Client: The target is a DUF1844 domain-containing protein from a hydrothermal vent metagenome.

Target sequence: MSTEKTEDTEDLLKDSGSARGVNLGADEGSVDDTLPAPEFTTFIYSLSTTALMQMGEIDNPETNKKDKNYQLAKHTIDLLDMLKEKTKNNLTEEESKLMEGVLYDLRTCYCKIVG

Starting minibinder: PSRRVLRAIDRLASAKNKREMRRELLKFARTARENGELDEKFEQPMIDVMLEKADDFLSKSKADRKKIARKYLRHLAPN

The two are predicted to dock like this:
């Protein structure tokens, strides 16, 4: 379990939680009566997933080709960075390491693709 | 691009091994920091990516290495 954050997927998903299933349980059009309570880490992973989709790293059979947008991906990365700054000194050590790891992985992915 | 950036591109493209690539990348980052040009958030990710791909980089022609170096150094110091 020491390598739960397996970068070989490089889609920035953890092995232990996010990769095991849809913890959120909600698609946009199929949500019924309750949404899960918001959690900080779930929100961060949602933004991370968004950045990866914008870079074309996560395949969605319904994604048309006009949605790959590297400038928008950079913007999403900058949003995550802004969140890291606004939450500075208000995160647990685990949450802080998550923010740092997510940003590193996203920036690394960005550099590999647009570089 | 500035003359410092052009010289850095040439030096990085002329590196003979991974150790020289690391030296040139760190030197460029240090100078860019001193000039207020460094995107510090991309410093470590870019250096890591470049060095991860060092064997591939070193296998390319000098002209191809210059193209790659220019793209990567732009992430470190985007102007």
């Amino acid at each position: 379990m020491s390598t739960e954050k397996t970068e070989d997927t490089e889609d920035l998903l953890k092995d232990s939680g996010s990769a095991r299933g849809v913890n959120l349980g909600a698609d946009e059009g199929s949500v019924d009566d309750t949404l899960p309570a918001p959690e900080f880490t779930t929100f961060i992973y949602s933004l991370s997933t968004t950045a990866l989709m914008q870079m074309g790293e996560i395949d969605n059979p319904e994604t048309n080709k006009k949605d790959k947008n590297y400038q928008l991906a950079k913007h999403t990365i900058d949003l995550l960075d802004m969140l890291k700054e606004k939450t500075k000194n208000n995160l647990t050590e685990e949450e802080s390491k998550l923010m740092e790891g997510v940003l590193y992985d996203l920036r690394t992915c960005y550099c590999k693709i647009v570089g | 691009p500035s003359r410092r950036v052009l010289r850095a591109i040439d030096r990085l493209a002329s590196a003979k091994n991974k150790r020289e690539m690391r030296r040139e990348l760190l030197k460029f980052a240090r100078t860019a920091r001193e000039n207020g040009e460094l995107d510090e958030k991309f410093e470590q990710p870019m250096i890591d990516v470049m060095l991860e791909k060092a064997d591939d980089f070193l296998s390319k022609s000098k002209a191809d290495r210059k193209k790659i170096a220019r793209k990567y150094l732009r992430h470190l110091a985007p102007n």

Consultant: Every structure and outcome here is predicted; none is measured.

Client: Should the binder's F42E/K53Y mutant bind worse than the starting design, our initial reference?

Consultant: Yes, it is predicted to be far worse. Binder Phe42 nestles against target Lys74, Arg107, Tyr110 and Cys111, while binder Lys53 only grazes target Lys112. The mutant cannot be placed reliably. Glutamate probably replaces the ring poorly, but either mutation could be responsible.

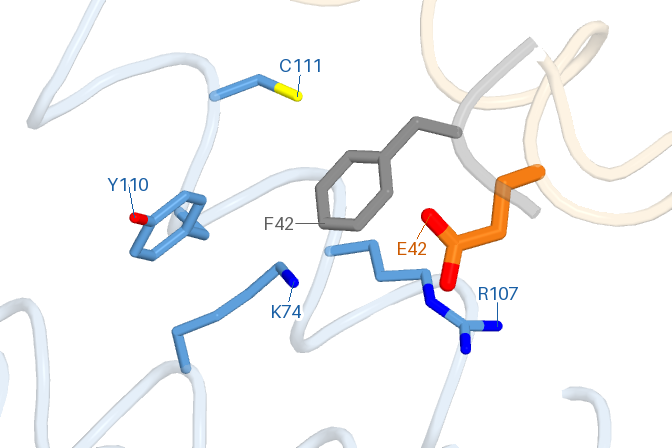
F42E overlaid on the reference pose near target Lys74, Arg107, Tyr110 and Cys111, with the old side chain gray, the new orange and the target's residues blue. Each close-up shows one of several predicted models, with close polar atoms joined by dashes; the text goes by what most predictions agree on, which may be fewer bonds.

Client: Can P45Q be regarded as beneficial?

Consultant: No, it is predicted to be detrimental. Binder Pro45 rests against target Tyr104 and Arg107, and glutamine leaves the docking uncertain. The compact ring may fit better than a flexible polar chain.

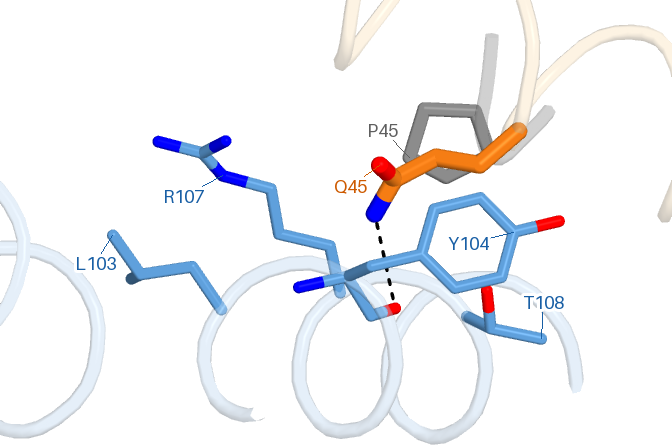
P45Q beside target Leu103, Tyr104, Arg107 and Thr108.

Client: Is Q44L an improvement?

Consultant: No, it is a large predicted step backward, with no dependable docking. Binder Gln44 has no consistent target contact, so the contacts don't explain this.

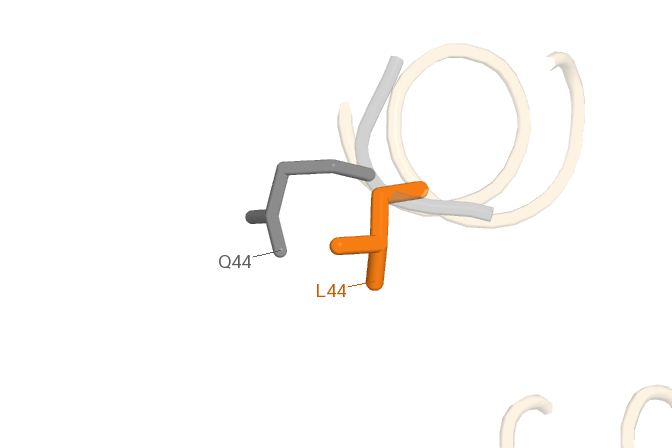
Q44L, with no target residue close enough to draw.

Client: Is binding diminished in E52A?

Consultant: Yes, predicted binding is greatly diminished. Binder Glu52 forms a salt bridge with target Lys112. Alanine cannot, and the mutant's placement becomes uncertain, suggesting that this charge pair matters.

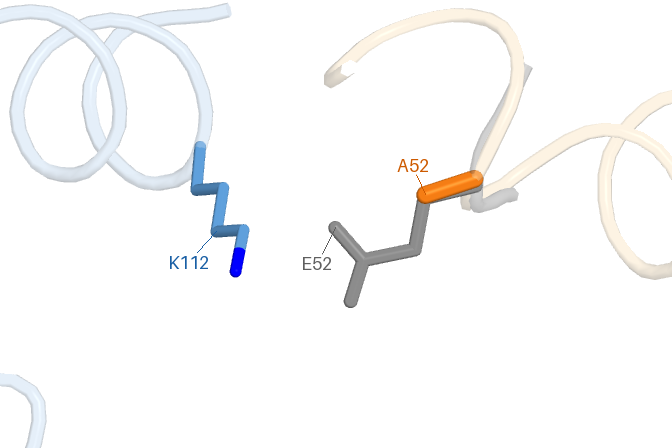
E52A overlaid on the reference pose beside target Lys112.

Client: Should F42Y/K71R bind worse than the reference?

Consultant: No, it is expected to bind better, and becomes the reference. Binder Tyr42 keeps the ring's contacts with target Lys74, Arg107 and Cys111, though not Tyr110. Binder Arg71 touches target Gly115 as lysine does, and adds a hydrogen bond to its backbone. That bond may help, but neither mutation can be credited alone.

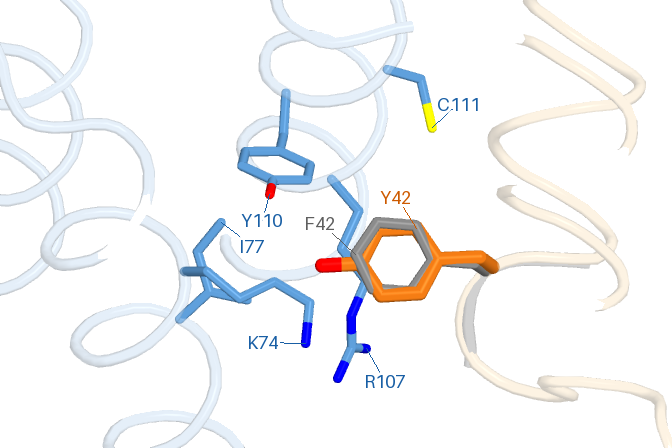
F42Y among target Lys74, Ile77, Arg107, Tyr110 and Cys111.

Client: Can Y72Q/H75Y be considered beneficial?

Consultant: No, it is predicted to be highly detrimental. In the binder's fourth helix, Tyr72 meets target Gly115, and His75 meets target Tyr110 and Cys111. The mutant has no trustworthy placement; losing one ring or enlarging the other could spoil the fit.

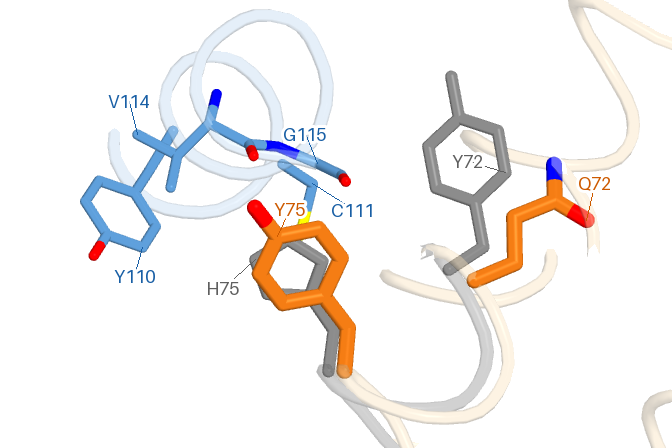
Y72Q and H75Y overlaid on the reference pose near target Tyr110, Cys111, Val114 and Gly115.

Client: Does Y42F/D48E improve on the reference?

Consultant: No, it is predicted to be on par, so the reference stays. Binder Phe42 trades target Cys111 for Ile77 and Tyr110. Binder Asp48 hydrogen-bonds to target Tyr104, which the longer glutamate merely brushes. Elsewhere, binder Asp39 gains a salt bridge to target Lys74, while binder Val49 leaves target Thr108. Gains and losses may cancel.

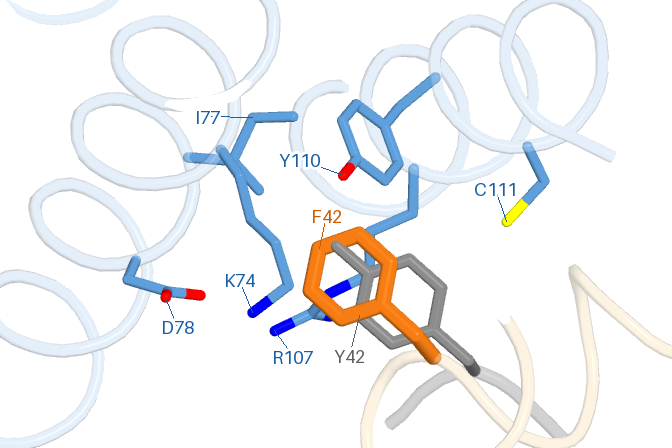
Y42F near target Lys74, Ile77, Arg107, Tyr110 and Cys111.

Client: Does Y42R diminish binding?

Consultant: Yes, predicted binding falls sharply. Binder Tyr42 lies against target Lys74, Arg107 and Cys111, whereas arginine yields no convincing complex. It removes the ring and brings positive charge toward two positive residues, plausibly hurting twice.

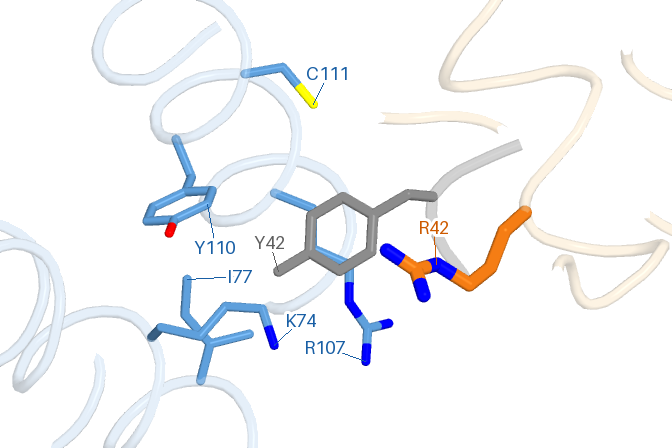
Y42R overlaid on the reference pose near target Lys74, Arg107 and Cys111.

Client: Should Y42N/P45G bind worse than the reference?

Consultant: Yes, far worse by prediction, with its placement unresolved. The binder loses the Tyr42 ring and the Pro45 ring, the latter seated against target Tyr104, Arg107 and Thr108. Both replacements offer less packing surface, and glycine may loosen the helix.

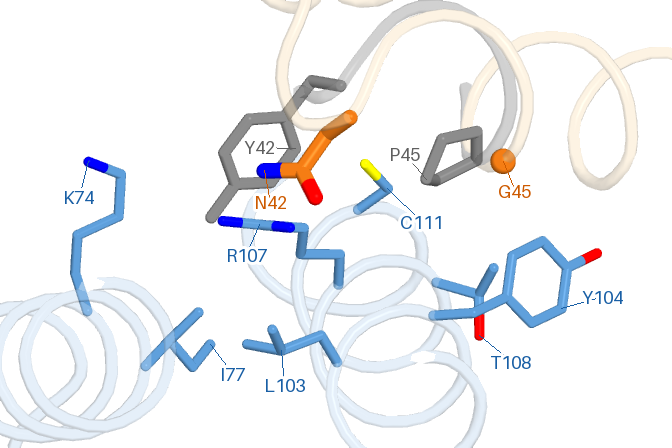
Y42N and P45G overlaid on the reference pose near target Lys74, Tyr104, Arg107 and Thr108.

Client: Can K41R be regarded as beneficial?

Consultant: Yes, it is predicted to be beneficial, and is carried forward. Like lysine, binder Arg41 forms a salt bridge with target Asp81 and leans on target Arg107 despite their like charges. Its broader charged group may pair better with aspartate, though the contacts show no clear gain.

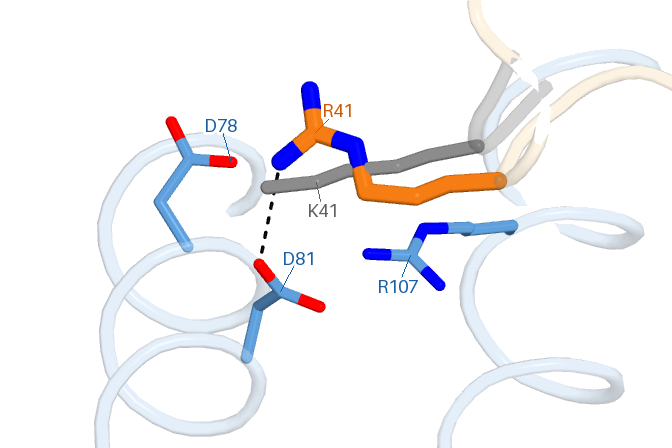
K41R beside target Asp78, Asp81 and Arg107.

Client: Is Q44Y an improvement?

Consultant: No, it is a predicted step backward. Either side chain only skims target Tyr104. Binder Lys53 loses its packing against target Lys112, but the cause of the setback is unclear.

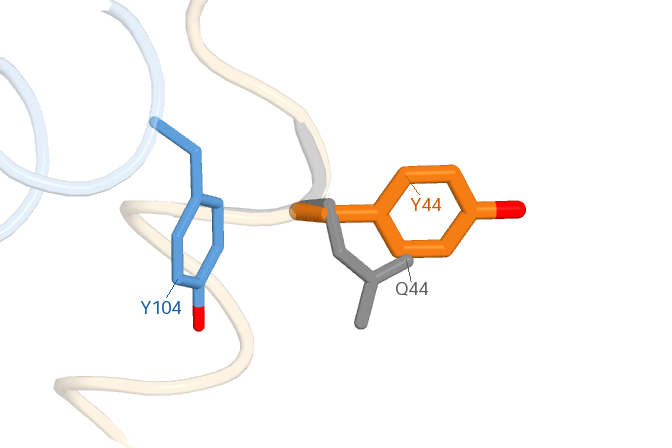
Q44Y beside target Tyr104.

Client: Is binding diminished in R41E?

Consultant: Yes, modelled binding is diminished. Binder Glu41 gains a salt bridge with target Arg107, but faces a like charge in target Asp81, arginine's partner. Pairing with the acid appears more valuable here.

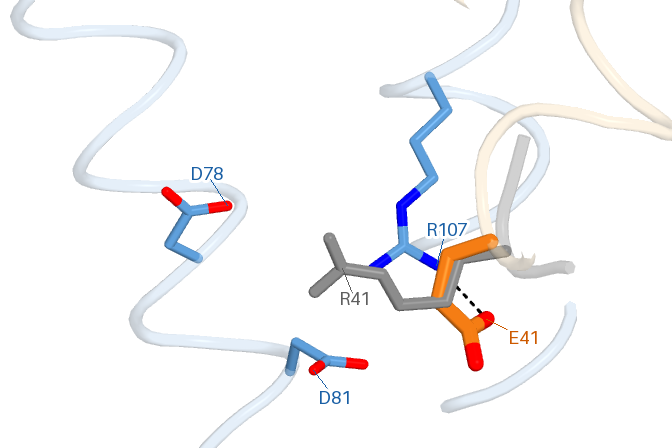
R41E beside target Asp78, Asp81 and Arg107.

Client: Should R4E bind worse than the reference?

Consultant: No, it is expected to bind far better, and becomes the reference. Binder position 4, in the first helix, has no lasting target contact with either side chain. Elsewhere, binder Arg41 adds a salt bridge to target Asp78, and binder Tyr42 gains target Lys74 and Tyr110, while binder Tyr42 and Met46 leave target Cys111. The effect seems indirect, perhaps through overall charge or helix arrangement.

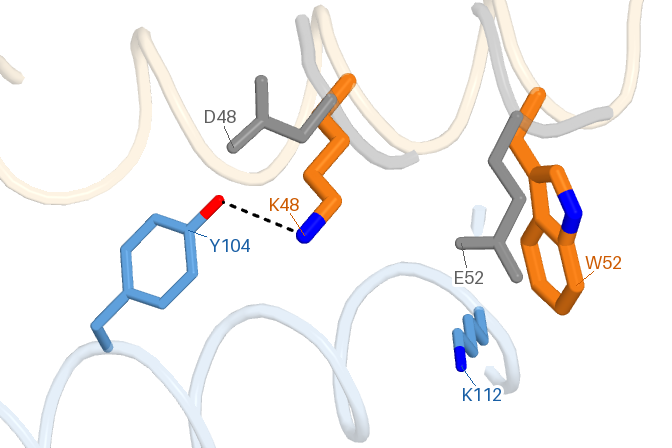
D48K and E52W beside target Tyr104 and Lys112.

Client: And D48K/E52W, which precedes R4E and is compared with the K41R reference: can it be considered beneficial?

Consultant: No, it is predicted to be highly detrimental, with no reliable docking. Binder Asp48 hydrogen-bonds to target Tyr104, and binder Glu52 pairs with target Lys112. Both acids disappear, and E52A suggests that losing the latter could suffice. Neither mutation enters the R4E reference.

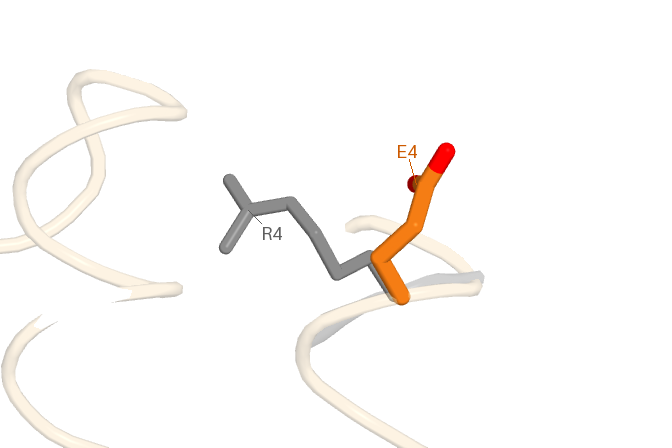
R4E, with no target residue close enough to draw.

Client: Is L76I an improvement over the R4E reference?

Consultant: No, it is a large predicted step backward. Binder Leu76 sits against target Tyr110 and Cys111, while isoleucine keeps no steady hold. Binder Arg71 also loses its hydrogen bond to the backbone of target Val114. Both side chains are hydrophobic, so shape probably matters: isoleucine branches nearer the backbone.

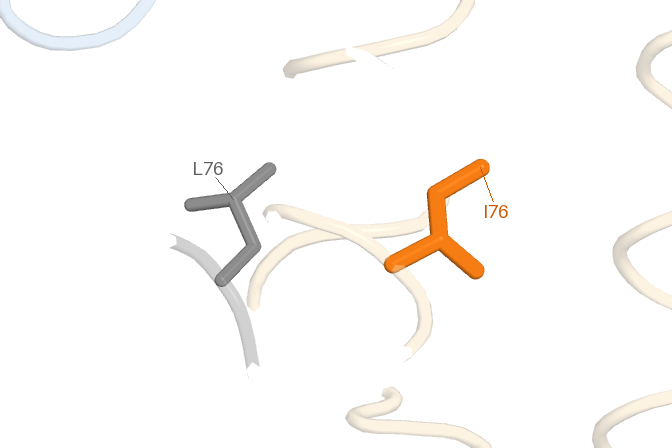
L76I, with the old binder overlaid on the new pose and no target residue close enough to draw.

Client: Does K53L/H75Y diminish binding?

Consultant: Yes, predicted binding drops steeply. Binder Lys53 hydrogen-bonds to the backbone of target Lys112, which leucine's side chain cannot do. Binder His75 touches target Val114, and its backbone hydrogen-bonds to target Lys74. The mutant's placement is uncertain. Both mutants containing H75Y fare badly, but neither isolates it.

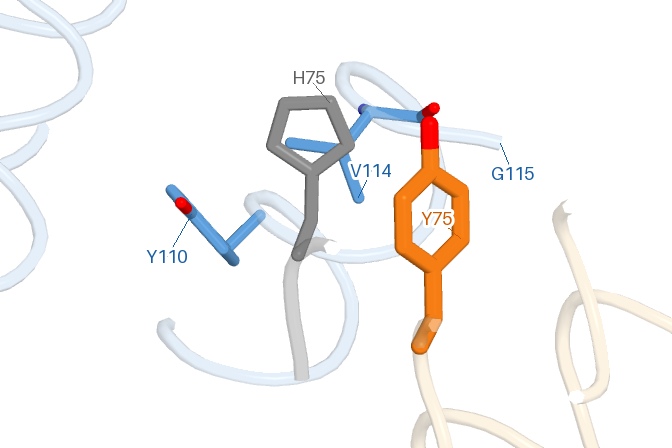
H75Y overlaid on the reference pose near target Tyr110, Val114 and Gly115.

Client: Should P45S/R71H bind worse than the reference?

Consultant: Yes, it is predicted to be far worse. Binder Ser45 hydrogen-bonds to target Tyr104 and Thr108 but loses proline's packing against the tyrosine. Binder His71 keeps the bond to the backbone of target Gly115 but loses target Val114, and binder Arg41 parts from target Asp81. New hydrogen bonds apparently do not repay those losses.

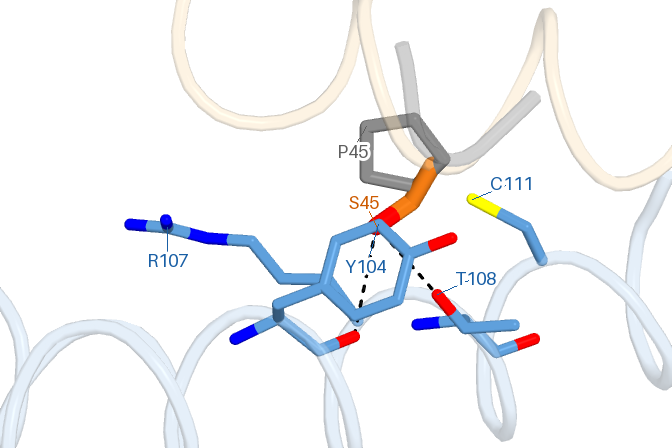
P45S beside target Tyr104, Arg107, Thr108 and Cys111.

Client: Which design is best overall?

Consultant: The one carrying R4E, K41R, F42Y and K71R. It is predicted to bind far better than the start, with a confidently modelled interface.

Final sequence: PSREVLRAIDRLASAKNKREMRRELLKFARTARENGELDERYEQPMIDVMLEKADDFLSKSKADRKKIARRYLRHLAPN

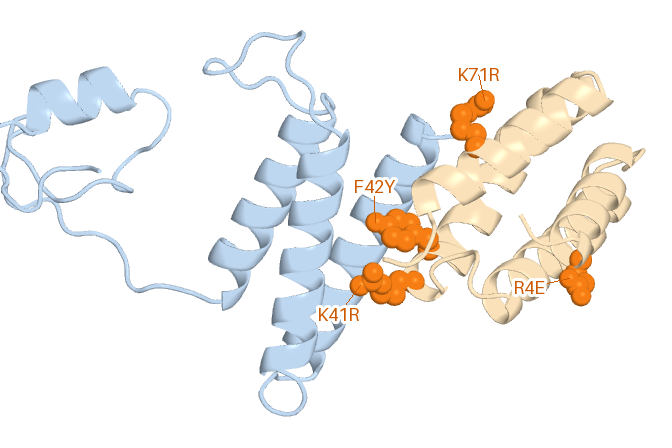
The final complex, with the target pale blue, the binder pale orange and side chains that differ from the start as orange spheres.

Client: What does this target want from a binder?

Consultant: The predictions favor an interface carried by the binder's third and fourth helices. On the third, they favor arginine at 41 for target Asp78 and Asp81, an aromatic ring at 42 against target Lys74, Arg107 and Tyr110, and compact proline at 45 against target Tyr104, Arg107 and Thr108. Binder Asp48 bonds to target Tyr104, while binder Val49, Glu52 and Lys53 meet target Lys112 through packing, charge and a hydrogen bond, respectively.

On the fourth helix, they favor leucine at 76 against target Tyr110 and Cys111, with binder Arg71, Tyr72 and His75 holding the target's end at Val114 and Gly115. Away from the main contacts, they prefer glutamate at binder position 4 and glutamine at 44.

In the binder, they argue against an acid at 41, a charge in place of the ring at 42, replacing Pro45, removing the acid at 52, and even the seemingly mild switch to isoleucine at 76.